# An antibody Fv against the acidic face of a Mesorhizobium DUF982 protein

The binder covered a largely acidic surface of a DUF982 domain-containing protein from Mesorhizobium. On one side lay a helix lined with carboxylates, and on the other, strands and loops with exposed hydrophobic side chains. The target's N-terminal segment bordered the site.

Target sequence: MNDRMFDNPVFVSEWKSLVQEIACLEDALEFLYEWPKNRRGPIYQTALRACQRAFDSGYPLSAARDAFAGFAKSANILEAVGTPPPWMLAPANHGGVAT

Starting Fv: VH: QVQLVQSGAEVKKPGASVKVSCKAFGYNFTKHKMHWVRQAPGQGLEWVGWILARFGSTRYAQKFQGRVTMTRDTSISTAYMELSRLRSDDTAVYYCARQLSSASTALGSWGQGTMVTVSS VL: DIQMTQSPSSVSASVGDRVTIACQASQYIYSFLNWYQQRPGKAPQLLIYAASNLHSGVPSRFSGSGSGTDFTLTINSLQPEDFATYYCQQNTYGRVTFGGGTKLEIK

Structure prediction before any mutation:
Amino acid sequence: MNDRMFDNPVFVSEWKSLVQEIACLEDALEFLYEWPKNRRGPIYQTALRACQRAFDSGYPLSAARDAFAGFAKSANILEAVGTPPPWMLAPANHGGVAT
Amino acid sequence: QVQLVQSGAEVKKPGASVKVSCKAFGYNFTKHKMHWVRQAPGQGLEWVGWILARFGSTRYAQKFQGRVTMTRDTSISTAYMELSRLRSDDTAVYYCARQLSSASTALGSWGQGTMVTVSS
Amino acid sequence: DIQMTQSPSSVSASVGDRVTIACQASQYIYSFLNWYQQRPGKAPQLLIYAASNLHSGVPSRFSGSGSGTDFTLTINSLQPEDFATYYCQQNTYGRVTFGGGTKLEIK
């Protein structure tokens, strides 16, 4: 099966943009490929490598997810939304992203 | 600007297969998921699946798993959906639709639709 | 699978009326809910994305609200071109589900 879904999505928000769900390995790779080249430091490179290994081989999907989340945290784009219970409706105005 | 042009109507017998094409214009074909959505006459919209052109990765609705194959040819910016072992209840208009971006979940551009009729 | 329940299934209204259409998800989907308009014989068109954002070119009489599981599309001051079928759609966890649709008919 080529189902590369993360067990838990990673949520990210770039400056003044909507919250994005990174639900699968392909989402993570597309995000990394679009990341500005002048902001690709060592933590970015680790995330890219982990996601690429998971895509090309048997590198653990969960480890790639965690590497991506680490990159998102270091870039200050990680959203701490998590997976809230159904009744915990933190009101996310459309712009619930820190825009 | 963005345009999706689909192949023409098809009439098939039960048990046959159909392959619908969707040629994309006006955007970077490899950067967006392409979805396929069908609509039986008088009915609502039903998601069939998506393909991500960059990787060729696919995800299908469980109802179609094992009967649908989505492919693409990046050299001509064209996505394909093949549905096999057709039945009369597969009669529908089949749309391709482009997801706005890798980050957005919305389907911002739609093809004109391809009518597939399955009858004996 | 996440089920999307739209209500009402149809509504009759007059030009100038205000109409509200509800959409409910069987699971928490954050604000990953989109609205589409489909005129007879035409492909659907995106109206609202991420629950409340108007797509380019959509008139301001359309608005969306909600998050989590309960979402609403509101059309203020109906125009003749608004008589169509409306669908909500979620796209999270790598899968897509549409609501059953709401047909808006002229009274």

Residues are numbered sequentially along each chain, without an antibody numbering scheme. H: and L: mark the binder's heavy and light chains, and unprefixed residues belong to the target. Binding was never measured, and all structures and outcomes here are computed predictions.

At the start, the heavy chain faced the helix, where H:Lys33 paired with Asp27, H:Arg54 paired with Glu30, and H:Phe55 lay against a patch including Leu29 and Tyr33. The light chain covered Phe11, Leu18 and Glu21. Each variant was made from the current lead, initially this starting Fv, and compared with it.

## The light chain at Glu21 and Leu18

The substitution L:p.Thr92Gln, in CDR-L3, left the score essentially unchanged. Threonine had only grazed Glu21, whereas the longer glutamine rested against it, and the pose shifted. The closer contact brought no evident advantage, so the starting Fv remained the current lead.

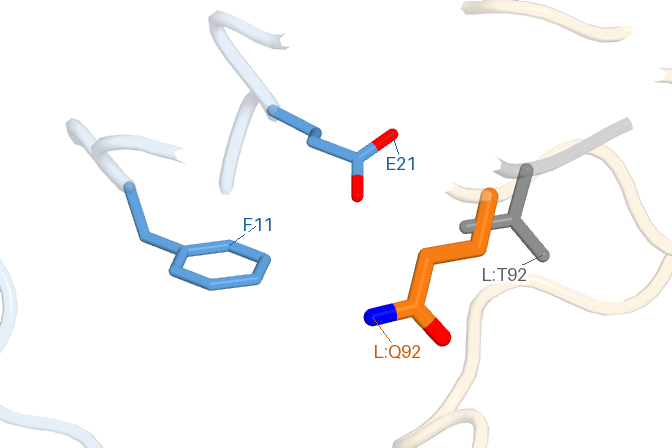
L:p.Thr92Gln beside target Phe11 and Glu21, with the old side chain in gray, the new one in orange and target residues in blue. Only one of the repeated predictions is pictured each time, with dashes for its possible hydrogen bonds; only those that persist from model to model count as bonds in the text.

Next door, L:p.Tyr93Arg made the Fv far more likely to bind, by the model, and this variant became the current lead. Tyrosine's packing against Pro9 disappeared, while the backbone hydrogen bond to Glu21 survived. As the Fv resettled, H:Lys31 met Glu34, H:Trp50 met Glu26, and H:Arg59 hydrogen-bonded to the Asp3 backbone, although H:Arg54 lost its salt bridge with Glu30. A positive charge may have suited this acidic surface, but the arginine made no new direct contact that explained so large a gain.

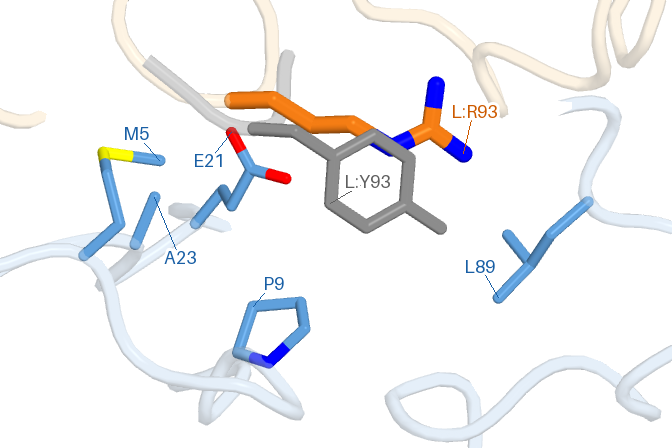
L:p.Tyr93Arg with target Met5, Pro9, Glu21, Ala23 and Leu89.

The framework variant L:p.Tyr49Gln was inferior by the score and was set aside. The tyrosine ring had lain against Leu18, and glutamine found no lasting partner. In the altered pose, H:Ser102 also lost its hydrogen bond to Gln20. A flexible polar amide probably covered the leucine less well than a broad aromatic face did.

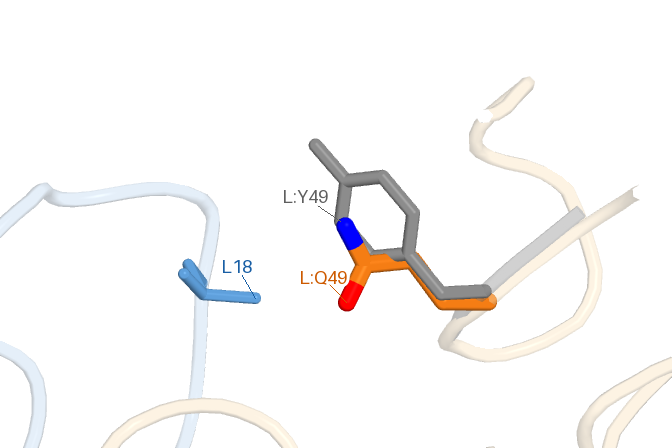
L:p.Tyr49Gln next to target Leu18.

## CDR-H1, CDR-H2 and CDR-L3 around the acidic helix

With H:p.Lys33Asn in CDR-H1, the model judged binding far less likely, and the current lead stood. Lysine had formed a salt bridge with Asp27, but the shorter, neutral asparagine made no stable contact with the target. Nearby, H:Trp50 came away from Glu26 and H:Leu52 from Glu30. The position appeared to need reach and positive charge, perhaps partly to hold its neighbors against the helix.

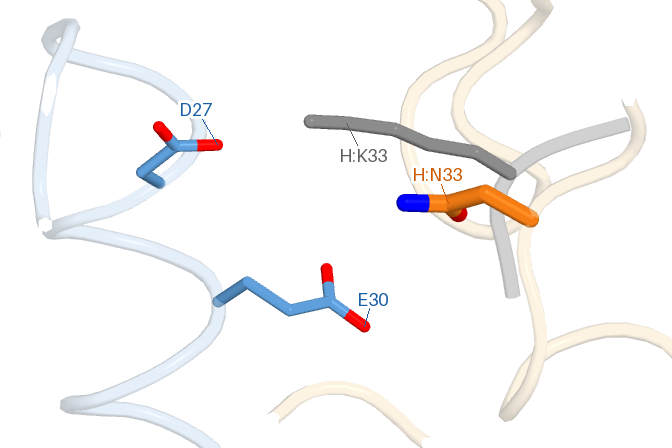
H:p.Lys33Asn with target Asp27 and Glu30.

Back in CDR-L3, L:p.Arg93Gly proved far inferior by the score, so arginine stayed. Glycine still made the backbone hydrogen bond to Glu21, but the Fv moved, losing the contact of H:Lys31 with Glu34 and the bond from H:Arg59 to the Asp3 backbone. Both had appeared along with the arginine, suggesting that its side chain influenced how the whole Fv sat. Glycine may also have loosened the loop.

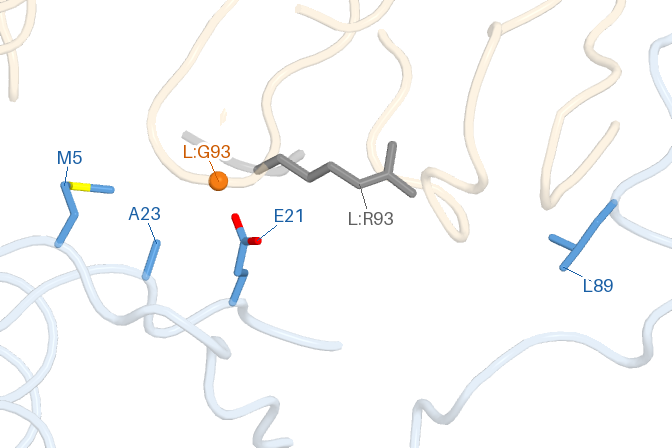
L:p.Arg93Gly near target Met5, Glu21, Ala23 and Leu89.

The variant carrying H:p.Lys33Arg was more likely to bind, by the model, and took over as the current lead. Where lysine had paired only with Asp27, arginine bridged Asp27 and Glu30 and also packed against the latter. These carboxylates lay about a helical turn apart, a spacing that a broad guanidinium group can span. That arrangement seemed to outweigh the loss, in the new pose, of the H:Lys31 contacts with Glu34 and the H:Ser102 bond to Gln20.

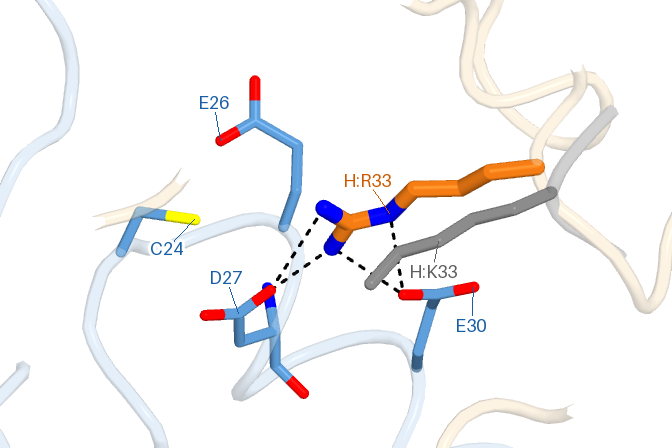
H:p.Lys33Arg with target Cys24, Glu26, Asp27 and Glu30.

In CDR-H2, H:p.Leu52Tyr gave an inferior score and was not kept. Leucine had rested against Glu26 and Glu30, whereas tyrosine lay against Glu26 and Asp27 and hydrogen-bonded to Asp27. The pose changed, and H:Arg33 lost its bridge to Glu30 while H:Arg54 regained one. H:Trp50 and H:Ser57 also lost packing. The new hydrogen bond was apparently too little compensation for disturbing these neighbors.

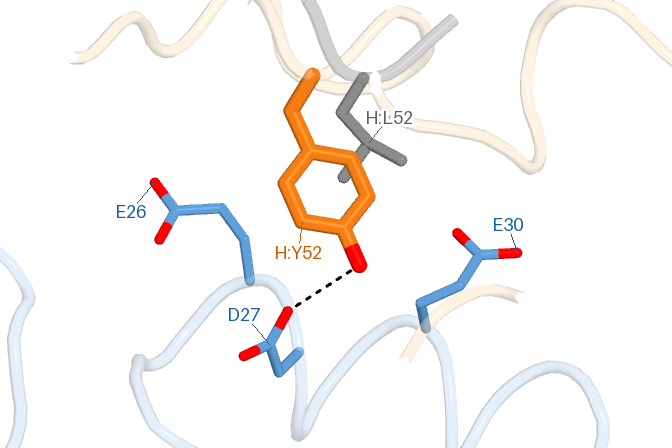
H:p.Leu52Tyr beside target Glu26, Asp27 and Glu30.

## The N-terminal segment and the Phe11 patch

Combining H:p.Lys31His, H:p.Arg59Tyr, L:p.Tyr28Leu and L:p.Thr92Lys left the Fv far less likely to bind, by the model, and none was carried forward. H:Arg59 had paired with Glu26, packed against Met5 and bonded to the Asp3 backbone, despite the like charge of Arg4 nearby. Tyrosine exchanged all this for packing against Asn2, while the other substituted positions kept much the same contacts. Losing the arginine was therefore a plausible cause, though this variant did not isolate it.

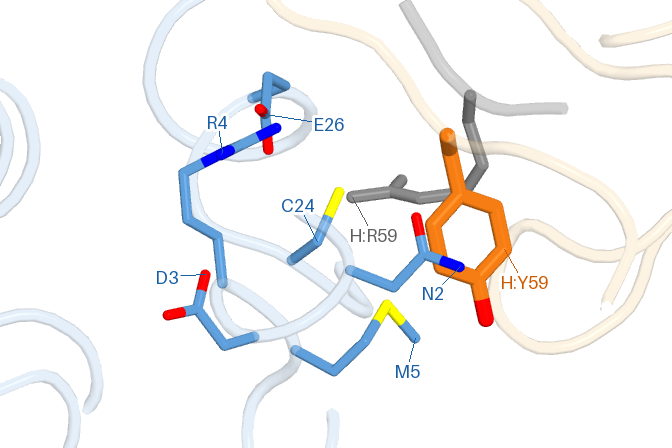
H:p.Arg59Tyr with target Asn2, Asp3, Arg4, Met5, Cys24 and Glu26.

A variant with H:p.Lys31Tyr, H:p.Arg33Lys, L:p.Arg93Val and L:p.Gly94Val was far inferior by the score and was dropped. In the current lead, H:Arg33 had bridged the helix carboxylates, and L:Arg93 had by then come to touch Met5 and hydrogen-bond to the Phe6 backbone. The model could not place the variant reliably, so its contacts could not be read. Adjacent branched valines might have strained CDR-L3, but no single substitution could be blamed.

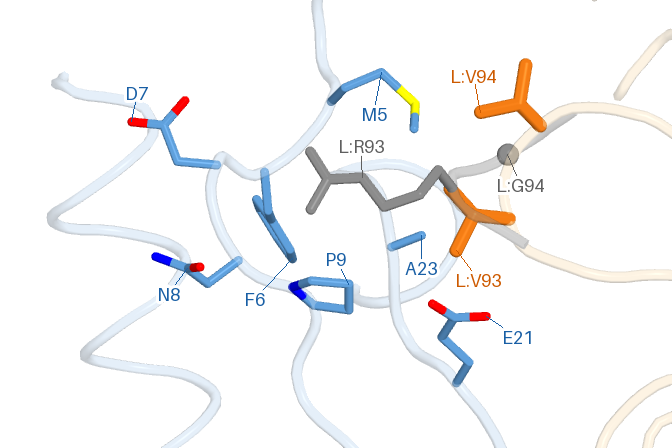
L:p.Arg93Val and L:p.Gly94Val with target Met5 through Pro9, Glu21 and Ala23.

Together, H:p.Leu52Met, H:p.Arg59Asn, L:p.Phe32Trp and L:p.Arg93Lys made binding far less likely in the model, leaving the current lead in place. Methionine preserved leucine's contacts, and tryptophan added Val19 to the existing packing against Phe11 and Glu21. However, H:Asn59 gave up Asp3, Met5 and Glu26 and merely brushed Met1 and Asn2. L:Lys93 retained its charge but held only the backbone bond to Glu21. The losses pointed to the replaced arginines, without proving either responsible.

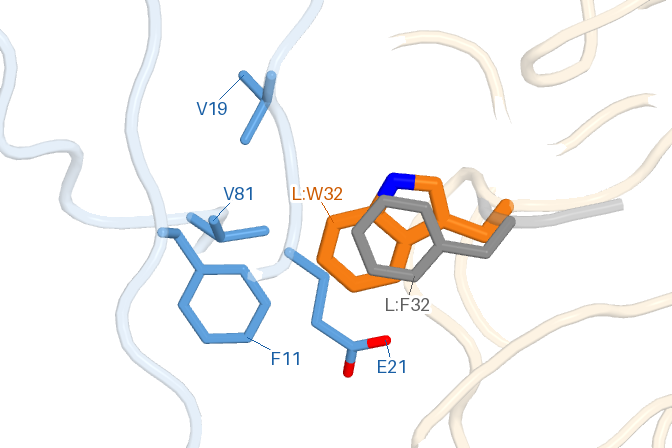
L:p.Phe32Trp among target Phe11, Val19, Glu21 and Val81.

The set H:p.Gly56Asn, H:p.Ala103Lys, H:p.Ser104Ile and L:p.Tyr30Arg was superior by the score and passed intact into the current lead. In CDR-H3, alanine had scarcely reached Gln20, whereas H:Lys103 lay against it and formed a salt bridge with Glu14. H:Ile104 came just within reach of Leu18, and H:Asn56, like the glycine before it, had no persistent partner. L:Arg30 kept tyrosine's contact with Phe11 but lost Val81, and in the shifted pose H:Ser57 bonded to Arg4. The new salt bridge offered the simplest explanation, although the gain belonged to the whole set.

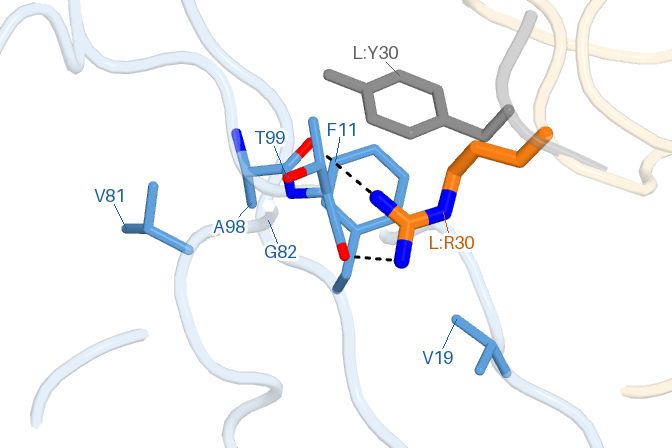
L:p.Tyr30Arg with nearby target residues including Phe11, Val19 and Val81.

## Packing near Glu30 and Phe11

On this background, H:p.Leu52Phe scored about level with the current lead and was not adopted. Phenylalanine kept leucine's packing against Glu30 but lost Glu26. An aromatic ring was thus tolerated, so the earlier tyrosine result may have reflected its hydroxyl group or the different background more than its bulk.

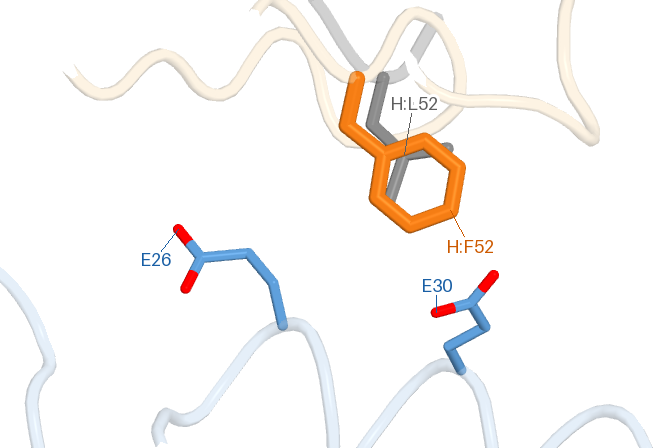
H:p.Leu52Phe with target Glu26 and Glu30.

The CDR-L1 substitution L:p.Arg30Phe left the Fv about as likely to bind, by the model, and arginine was retained. Phenylalanine maintained the Phe11 contact and recovered Val81, while L:Tyr28 picked up Met88. Positive charge seemed dispensable here, which argued against it as the source of the earlier combined gain.

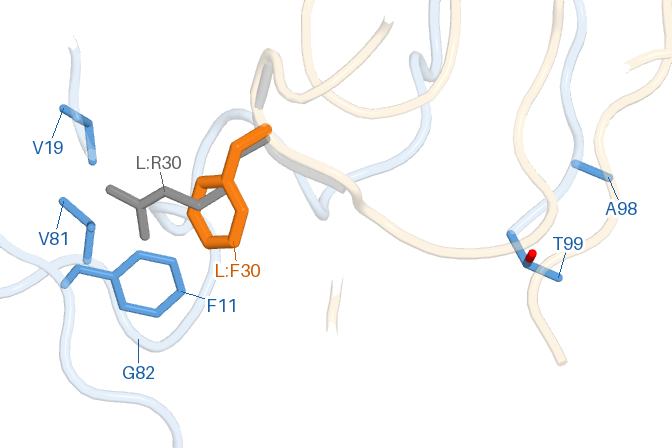
L:p.Arg30Phe near target residues including Phe11, Val19 and Val81.

The score hardly moved with H:p.Lys31Arg, and the current lead was unchanged. Both side chains only skimmed Glu30, and a distant new contact between L:Tyr28 and Met88 brought no clear benefit. The same exchange had helped at H:Lys33, presumably because that position was placed to engage the carboxylates directly.

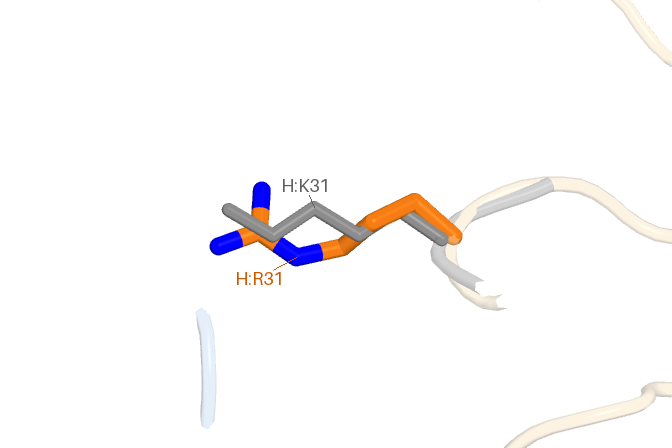
H:p.Lys31Arg, with no target residue near enough to be drawn.

For H:p.Leu52Ala, the modelled likelihood of binding stayed about the same, and leucine was kept. Alanine lost Glu26 and made only glancing contact with Glu30, but H:Phe55 now packed against both. This neighbor may have compensated for the missing side-chain bulk.

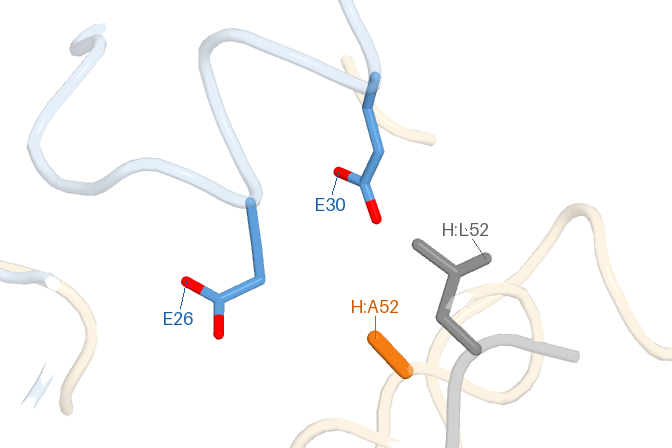
H:p.Leu52Ala beside target Glu26 and Glu30.

## The interface as a whole

The best design carried H:p.Lys33Arg, H:p.Gly56Asn, H:p.Ala103Lys, H:p.Ser104Ile, L:p.Tyr30Arg and L:p.Tyr93Arg. By the model it was far more likely to bind than the starting Fv, and its interface was predicted with confidence.

Final Fv: VH: QVQLVQSGAEVKKPGASVKVSCKAFGYNFTKHRMHWVRQAPGQGLEWVGWILARFNSTRYAQKFQGRVTMTRDTSISTAYMELSRLRSDDTAVYYCARQLSSKITALGSWGQGTMVTVSS VL: DIQMTQSPSSVSASVGDRVTIACQASQYIRSFLNWYQQRPGKAPQLLIYAASNLHSGVPSRFSGSGSGTDFTLTINSLQPEDFATYYCQQNTRGRVTFGGGTKLEIK

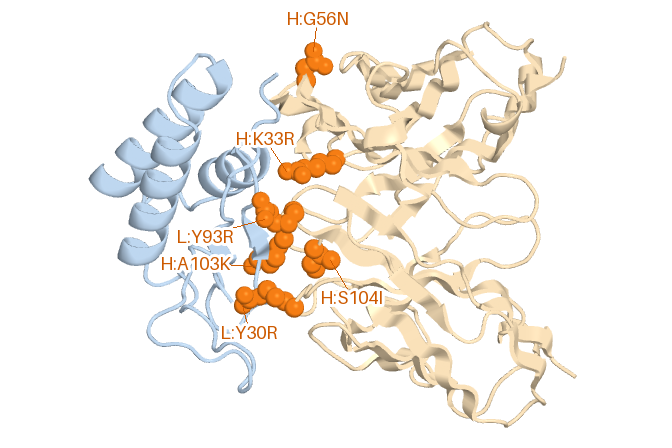
The final complex, with the target in pale blue, the binder in pale orange and side chains that differ from the start as orange spheres.

The predictions favored long, positively charged side chains where they could reach the target's carboxylates. The clearest case was H:Arg33, spanning Asp27 and Glu30. H:Arg59 at Glu26 and the N-terminal segment, and H:Lys103 at Glu14, fitted the same pattern, though they were tested only in combinations. L:Arg93 was strongly preferred to tyrosine or glycine, for reasons its direct contacts left unclear.

Around these charges, the favored design kept aromatic cover: L:Tyr49 over Leu18, L:Phe32 over Phe11, and H:Phe55 over Leu29 and Tyr33, with only the first tested alone. There was latitude at H:Lys31, H:Leu52, L:Arg30 and L:Thr92, where the tolerated alternatives offered no gain. The predictions argued against a short neutral residue in place of H:Arg33, glycine in place of L:Arg93, a polar amide in place of L:Tyr49, and a tyrosine at H:Leu52 that could disturb the salt bridges along the acidic helix.